# Binder changes at the mixed aromatic and basic surface of a DUF192 domain-containing protein

## Sequences and site

The target was a DUF192 domain-containing protein from Candidatus Woesearchaeota archaeon, and the binder was a 67-residue minibinder.

Target sequence: MIFNKRTGKILSQKEKFCYGLFSQLKGLMFSKRKNLVFIFDRERNVSLHNWFVFFPIDVLFLDKEKRIIEIKIGLRPFEFYFAKKKAKYLVELGEQKSGLCQIGDILKW
Starting binder sequence: SPAATKYIRKILKHVKEVKPEVEEVLANGDFSDDEDDEDNEEILELFLEFLRFLIPVLEIALREAEQ

A model of the two together, with the target as the first chain:
Amino acid sequence: MIFNKRTGKILSQKEKFCYGLFSQLKGLMFSKRKNLVFIFDRERNVSLHNWFVFFPIDVLFLDKEKRIIEIKIGLRPFEFYFAKKKAKYLVELGEQKSGLCQIGDILKW
Amino acid sequence: SPAATKYIRKILKHVKEVKPEVEEVLANGDFSDDEDDEDNEEILELFLEFLRFLIPVLEIALREAEQ
């Protein structure tokens, strides 16, 4: 369960954690709507694609304190996005509830 | 346009960085961090074919934009 520390609101009830190279490359390709949390081994500059993802997603970019530092709302199928800031965690919301948070909020799970 | 050229160049750089990662996973057969899909290898093989198609298309588009 992922929730916003400031508001107590729940962003995700069920999510999958992606720790390794394969799960991070696969992401949501050929899947139903669901939520993912990417756990990187270090802060990194992330480039995203939604190729073979057939629904729009919201993407939250988090620093090592799980603070939201960048948001992409409605990344569409076949769209690319190039993050401007380095992230330690990435939250992909196939269920698109990014309206429950804002830049600077800290997430917990 | 200069903006379109910059965007194409960014995509090409990203695709060229991702392709060897996909090749590495396929070569090692290491799907262990995602246990719930029997089609995992086929998914990555399709993605690799997509990347192999996309790179030359983007290279042509970039050359045309720079002329």

Every structure and every effect on binding described here was computed by a structure prediction model; nothing was measured.

The target site combined greasy and charged features. A helix carried Leu21, Phe22, Ser23, Leu25 and Lys26. Strands supplied Lys16, Ser47, His49, Phe78, Phe80 and Phe82, and loops added Met29, Phe30, Trp51 and Phe52.

The binder met this surface with two helices and the loop between them. On helix 1, Tyr7, Lys10, Ile11 and His14 lay against target Phe82, while Glu21, Val22 and Val25 lay near target Leu21 and Leu25. In the loop, Asp33 hydrogen-bonded to Ser23 and to target backbone, and Asp34 formed salt bridges with Lys16 and Lys26. On helix 2, Ile43, Leu44, Leu46, Phe47 and Phe50 covered target Phe22, Met29, Phe30, Trp51 and Phe52.

Each mutant below was compared with the working design, meaning the best binder at that point.

## 1. Leu46Ile and Phe47Leu

Both changes were on binder helix 2. Leu46 packed on target Phe30, and Phe47 packed on Met29, His49 and Phe52.

The binding call for Leu46Ile with Phe47Leu against the target was a predicted gain, and the pair was carried forward. Ile46 kept Phe30 and added Phe52, while Leu47 kept Met29 and touched Trp51. Binder His14 gained a hydrogen bond to His49, and both His14 and Val15 now packed on Trp51. The smaller side chain at position 47 may have left room for these neighbors, though the two changes were not separated.

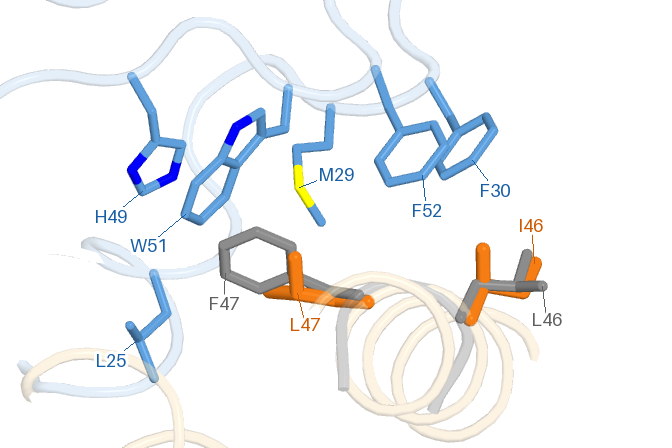
Close-up of Phe47Leu and Leu46Ile, with the old side chains in gray, the new ones in orange and target residues including Met29, Phe30, Trp51 and Phe52 in blue. Only one of the repeated predictions is pictured each time, with dashes for its possible hydrogen bonds; the text counts only contacts that most of the models share.

## 2. Glu21Tyr and Asp33Ala

Glu21, on helix 1, packed on target Leu21 and Leu25. Asp33, in the loop, hydrogen-bonded to the side chain of Ser23 and to the backbone of Gly20 and Ser23, and also packed on Phe22.

The Glu21Tyr, Asp33Ala mutant was scored against the working design. Its predicted binding was judged far worse, so the working design stood. Tyr21 kept both leucines, but Ala33 had no steady contact with the target. Asp34 also lost its packing on Phe22 and Lys26. Alanine has no polar side-chain group to replace the lost hydrogen bonds, which probably accounts for much of the fall.

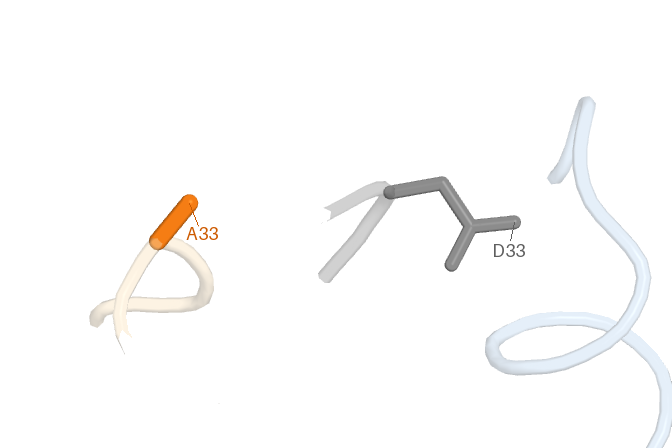
Close-up of Asp33Ala, with the earlier binder laid onto the new pose and no target residue close enough to be drawn.

## 3. Val22Ile and Asp34Asn

Val22, on helix 1, packed on target Leu25. Asp34, in the loop, formed salt bridges with Lys16 and Lys26 and packed on Phe22.

It was Val22Ile with Asp34Asn whose consequences for predicted binding were examined here: binding worsened greatly, and neither change was kept. Ile22 still packed on Leu25. Asn34 held a hydrogen bond to Lys16 and stayed on Phe22, but lost Lys26. Asparagine is similar in size to aspartate but uncharged, so the loss of both salt bridges is the likelier cause.

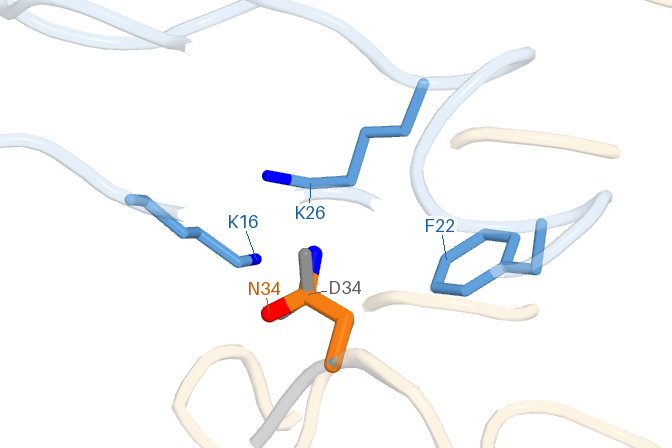
Close-up of Asp34Asn, with target residues Lys16, Phe22 and Lys26.

## 4. Lys10Phe and Asp33Leu

Lys10, on helix 1, packed on target Phe82. Asp33 made the same loop hydrogen bonds to Ser23 and to the backbone of Gly20 and Ser23.

With Lys10Phe and Asp33Leu in place, predicted binding fell sharply, and the working design was retained. Phe10 still packed on Phe82, whereas Leu33 found no steady target contact. The hydrogen bond from binder His14 to His49 also disappeared. A greasy leucine cannot replace aspartate's polar contacts, which probably contributed, although the effect of Lys10Phe was not isolated.

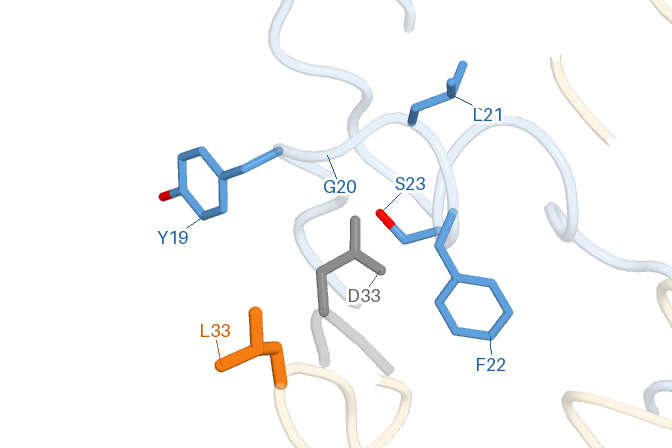
Close-up of Asp33Leu, with target residues Tyr19, Gly20, Leu21, Phe22 and Ser23.

## 5. Val15Phe and Ile43Met

Val15, on helix 1, packed on target Trp51. Ile43, on helix 2, packed on Met29 and Phe30.

It seemed that the Val15Phe, Ile43Met mutant would bind the target much less strongly than the working design, by prediction, and it was set aside. The model did not place this binder reliably, so no new contacts can be read. The bulk of phenylalanine at position 15 may have been hard to accommodate, but the pairing leaves the cause open.

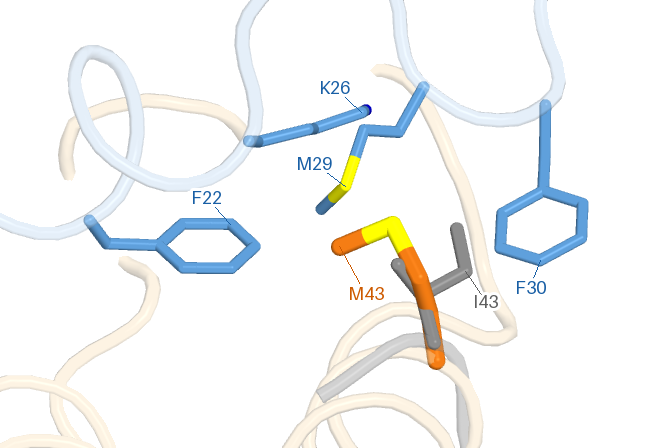
Close-up of Ile43Met, with target residues Phe22, Lys26, Met29 and Phe30.

## 6. Leu51Lys and Leu54Tyr

Both residues were on helix 2. Leu51 packed on target Trp51, and Leu54 only grazed the same residue.

The binding call for Leu51Lys with Leu54Tyr against the target was a large predicted loss, and the working design was unchanged. Again the binder's position was too uncertain for its contacts to be interpreted. Replacing a greasy leucine with charged lysine beside Trp51 probably did not help, but the contribution of Leu54Tyr is unknown.

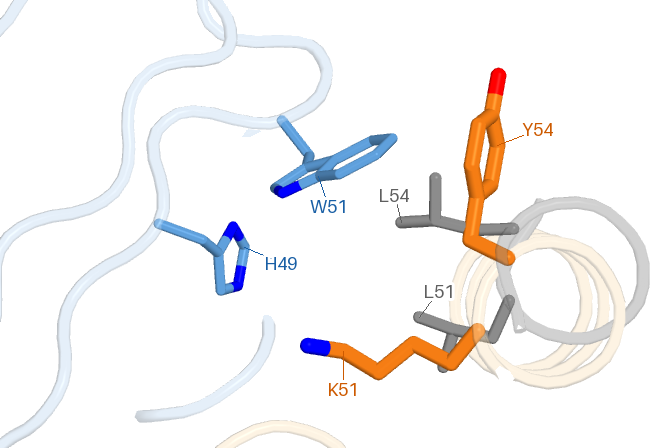
Close-up of Leu54Tyr and Leu51Lys, with target residues His49 and Trp51.

## 7. Phe31Tyr and Phe50Tyr

Phe31, in the loop, packed on target Phe22. Phe50, on helix 2, packed on Trp51, Phe52 and Phe78.

The Phe31Tyr, Phe50Tyr mutant was scored against the working design. Its predicted binding was judged better, and both changes were carried forward. Each tyrosine kept every contact of the phenylalanine it replaced. Leu54 gained packing on Trp51, while Ile43 lost Met29. Tyrosine preserves the aromatic ring and adds a hydroxyl, but no new hydrogen bond appeared, so the contacts do not clearly explain the gain.

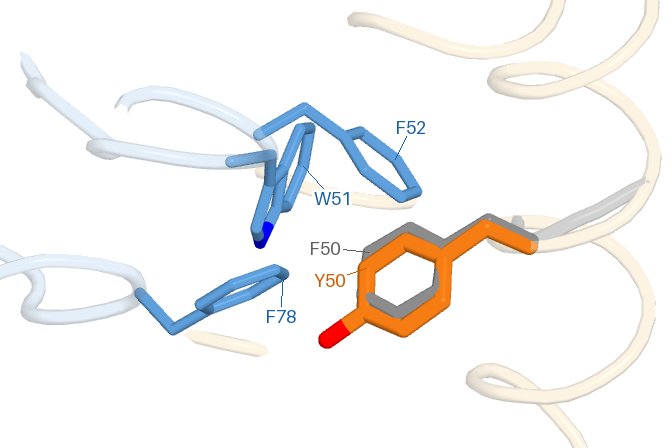
Close-up of Phe50Tyr, with target residues Trp51, Phe52 and Phe78.

## 8. Asp34Val and Leu51Tyr

Asp34 bridged target Lys16 and Lys26 and also packed on Phe22 and Ser23. Leu51 packed on Trp51.

It was Asp34Val with Leu51Tyr whose consequences for predicted binding were tested next: binding worsened greatly, and the working design stayed in place. Val34 kept Phe22 and Ser23 but lost both lysines. Tyr51 exchanged its packing on Trp51 for a hydrogen bond to His49, and binder His14 lost its contacts with His49 and Trp51. Uncharged valine cannot pair with the lysines, a likely part of the loss.

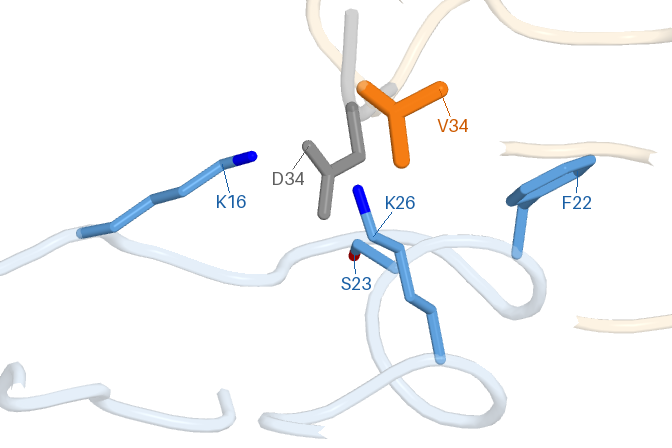
Close-up of Asp34Val, with target residues Lys16, Phe22, Ser23 and Lys26.

## 9. Asp33Pro and Leu44Thr

Asp33 hydrogen-bonded to Ser23 and to the backbone of Gly20, Leu21 and Ser23. Leu44, on helix 2, packed on target Phe22.

With Asp33Pro and Leu44Thr in place, predicted binding fell, and neither change was adopted. Pro33 packed only on Tyr19, and Thr44 made just slight contact with Phe22. Asp36 lost its salt bridge with Lys16, and Asn40 its hydrogen bond to Lys26. Proline lacks aspartate's polar side chain and threonine is less greasy than leucine, so either change could have contributed.

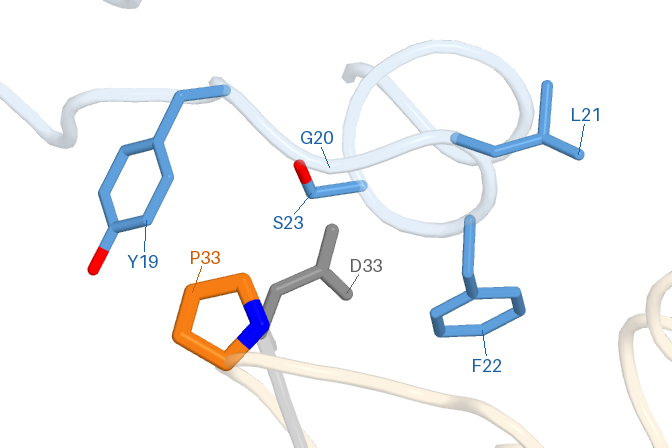
Close-up of Asp33Pro, with target residues Tyr19, Gly20, Leu21, Phe22 and Ser23.

## 10. Ile11Gln and Leu44Met

Ile11, on helix 1, packed on target Phe80 and Phe82. Leu44, on helix 2, packed on Phe22.

It seemed that the Ile11Gln, Leu44Met mutant would bind the target more strongly than the working design, by prediction, and it became the new working design. Gln11 kept both phenylalanines. Met44 kept Phe22 and added Lys26, while Val15 gained Phe80. Methionine's longer side chain may explain the added reach at position 44, but the gain cannot be assigned to either change alone.

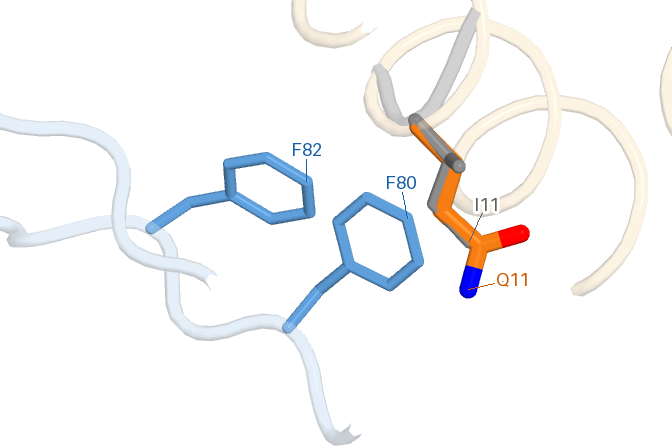
Close-up of Ile11Gln, with target residues Phe80 and Phe82.

## 11. Glu21Gln and Tyr50Phe

Glu21 packed on target Leu21 and Leu25. Tyr50 packed on Trp51, Phe52 and Phe78; this change restored the phenylalanine of the starting design.

The binding call for Glu21Gln with Tyr50Phe against the target was no clear predicted change, and the working design was kept. Both new residues held the same contacts as the old ones. Phenylalanine retains the aromatic ring, which may be what matters most at position 50.

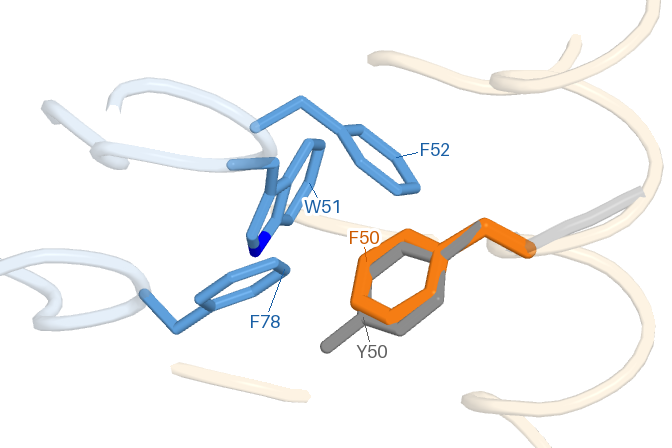
Close-up of Tyr50Phe, with target residues Trp51, Phe52 and Phe78.

## 12. Asp34Gln and Leu47Lys

Asp34 formed salt bridges with target Lys16 and Lys26. Leu47, on helix 2, packed on Met29 and Trp51.

The Asp34Gln, Leu47Lys mutant was scored against the working design. Its predicted binding was judged far worse, and it was not carried forward. The binder could not be placed with confidence, so its contacts are unknown. Gln34 removed a negative charge opposite two lysines, and Lys47 put a positive charge in a greasy patch; either is a plausible cause.

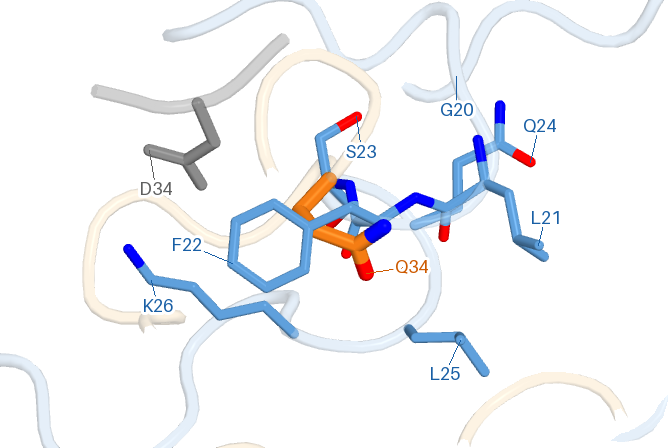
Close-up of Asp34Gln, with the mutant laid onto the earlier design's pose and target residues including Phe22, Ser23 and Lys26.

## 13. Lys10Arg and Glu21Tyr

Lys10 packed on target Phe82, and Glu21 on Leu21 and Leu25.

It was Lys10Arg with Glu21Tyr whose consequences for predicted binding were considered here: binding held about level, and the working design remained. Arg10 and Tyr21 preserved the contacts of the residues they replaced. Arginine also keeps lysine's positive charge, which may explain why position 10 tolerated it.

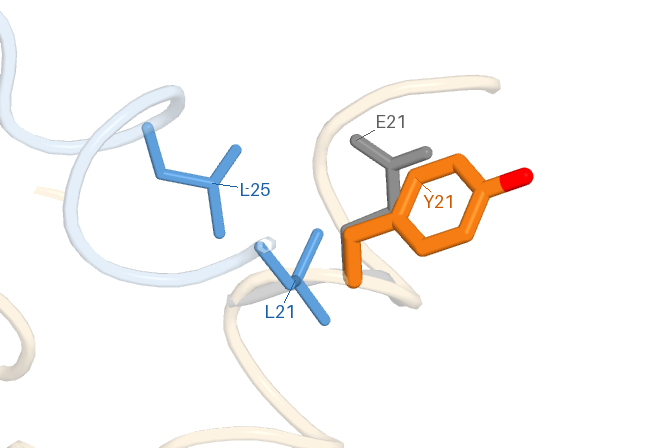
Close-up of Glu21Tyr, with target residues Leu21 and Leu25.

## 14. Lys10Glu and Tyr50Leu

Lys10 packed on target Phe82. Tyr50 packed on Trp51, Phe52 and Phe78.

With Lys10Glu and Tyr50Leu in place, predicted binding fell, and the working design was retained. Glu10 still touched Phe82, and binder Tyr7 gained Phe80, but Leu50 lost Phe78. Leucine has no aromatic ring to set among these aromatic residues, a possible reason for the loss, though the charge reversal at position 10 was not tested separately.

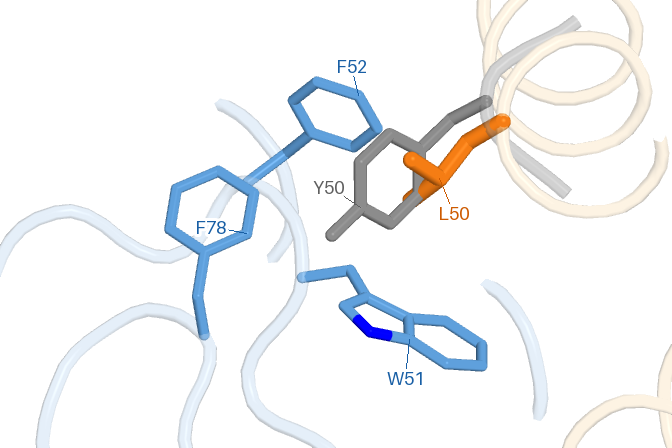
Close-up of Tyr50Leu, with target residues Trp51, Phe52 and Phe78.

## 15. Asp36Glu and Leu51Ile

Asp36, in the loop, formed salt bridges with target Lys16 and Lys34. Leu51 packed on Trp51.

It seemed that the Asp36Glu, Leu51Ile mutant would bind the target about as strongly as the working design, by prediction, and the working design was kept. Glu36 held Lys34 but lost Lys16, and Ile51 stayed on Trp51. His14 and Val18 lost their packing on Trp51. Both changes conserved the broad character of the side chain, charged or greasy, which may be why the result held.

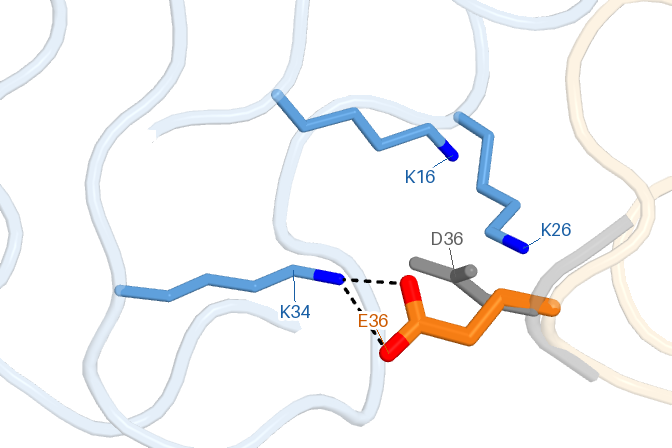
Close-up of Asp36Glu, with target residues Lys16, Lys26 and Lys34.

## 16. Val15Thr and Asn40Gly

Val15 packed on target Trp51 and Phe80. Asn40, on helix 2, packed on Phe22 and hydrogen-bonded to Lys26.

The binding call for Val15Thr with Asn40Gly against the target was a predicted gain, and both changes were carried forward. Thr15 kept Trp51 but lost Phe80, and Gly40 hardly reached Phe22. Elsewhere, Asp33 gained a hydrogen bond to the backbone of Phe22, and Met44 gained Leu25. These gains sat beside several losses, so the contacts do not settle why the prediction improved.

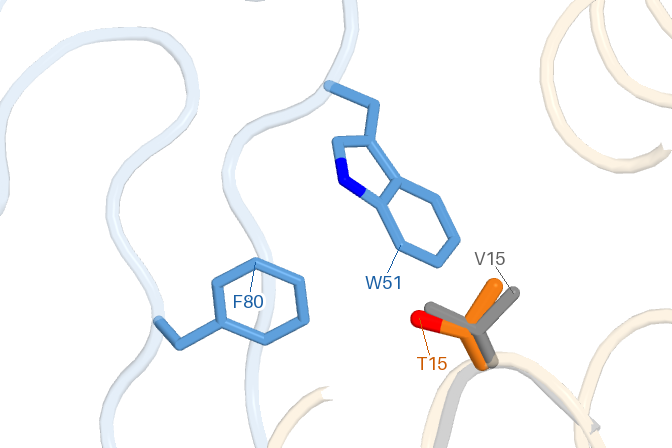
Close-up of Val15Thr, with target residues Trp51 and Phe80.

## The resulting design

The best design overall was the one carrying Val15Thr and Asn40Gly on top of the earlier retained changes: Ile11Gln, Phe31Tyr, Leu44Met, Leu46Ile, Phe47Leu and Phe50Tyr. Its predicted binding was far better than that of the starting design, and its modelled interface was confident.

Final binder sequence: SPAATKYIRKQLKHTKEVKPEVEEVLANGDYSDDEDDEDGEEIMEILLEYLRFLIPVLEIALREAEQ

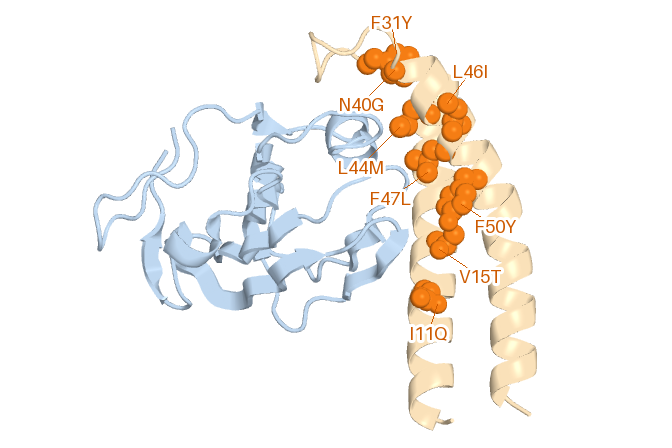
The whole final complex, with the target in pale blue, the binder in pale orange and the side chains that differ from the start as orange spheres.

## What this target wants from a binder

The predictions favored an acidic loop. Asp33 served the target backbone and Ser23, and alanine, leucine and proline there all accompanied losses. Asp34 faced Lys16 and Lys26, and asparagine, valine and glutamine all accompanied large losses. Each came with a second change, but the repeated pattern supports keeping both aspartates. Position 36 appeared more forgiving, since glutamate was tolerated.

Helix 2 needed a greasy face. Ile46, Leu47 and Met44 suited target Phe22, Met29, Phe30 and Trp51, while lysine at 47 and threonine at 44 appeared only in weaker mutants. Position 50 favored an aromatic ring: tyrosine and phenylalanine looked similar, and leucine accompanied a loss. Position 51 accepted leucine or isoleucine, whereas lysine and tyrosine occurred in much weaker mutants.

Helix 1 was more permissive. Position 21 tolerated glutamine and tyrosine, and position 10 tolerated arginine, while phenylalanine and glutamate at 10 occurred in losing pairs. Glutamine at 11 and threonine at 15 belonged to improved pairs, so neither earns sole credit.

The predictions therefore advise against removing the loop's negative charges, placing lysine in the greasy helix 2 face, or giving up the aromatic ring at position 50.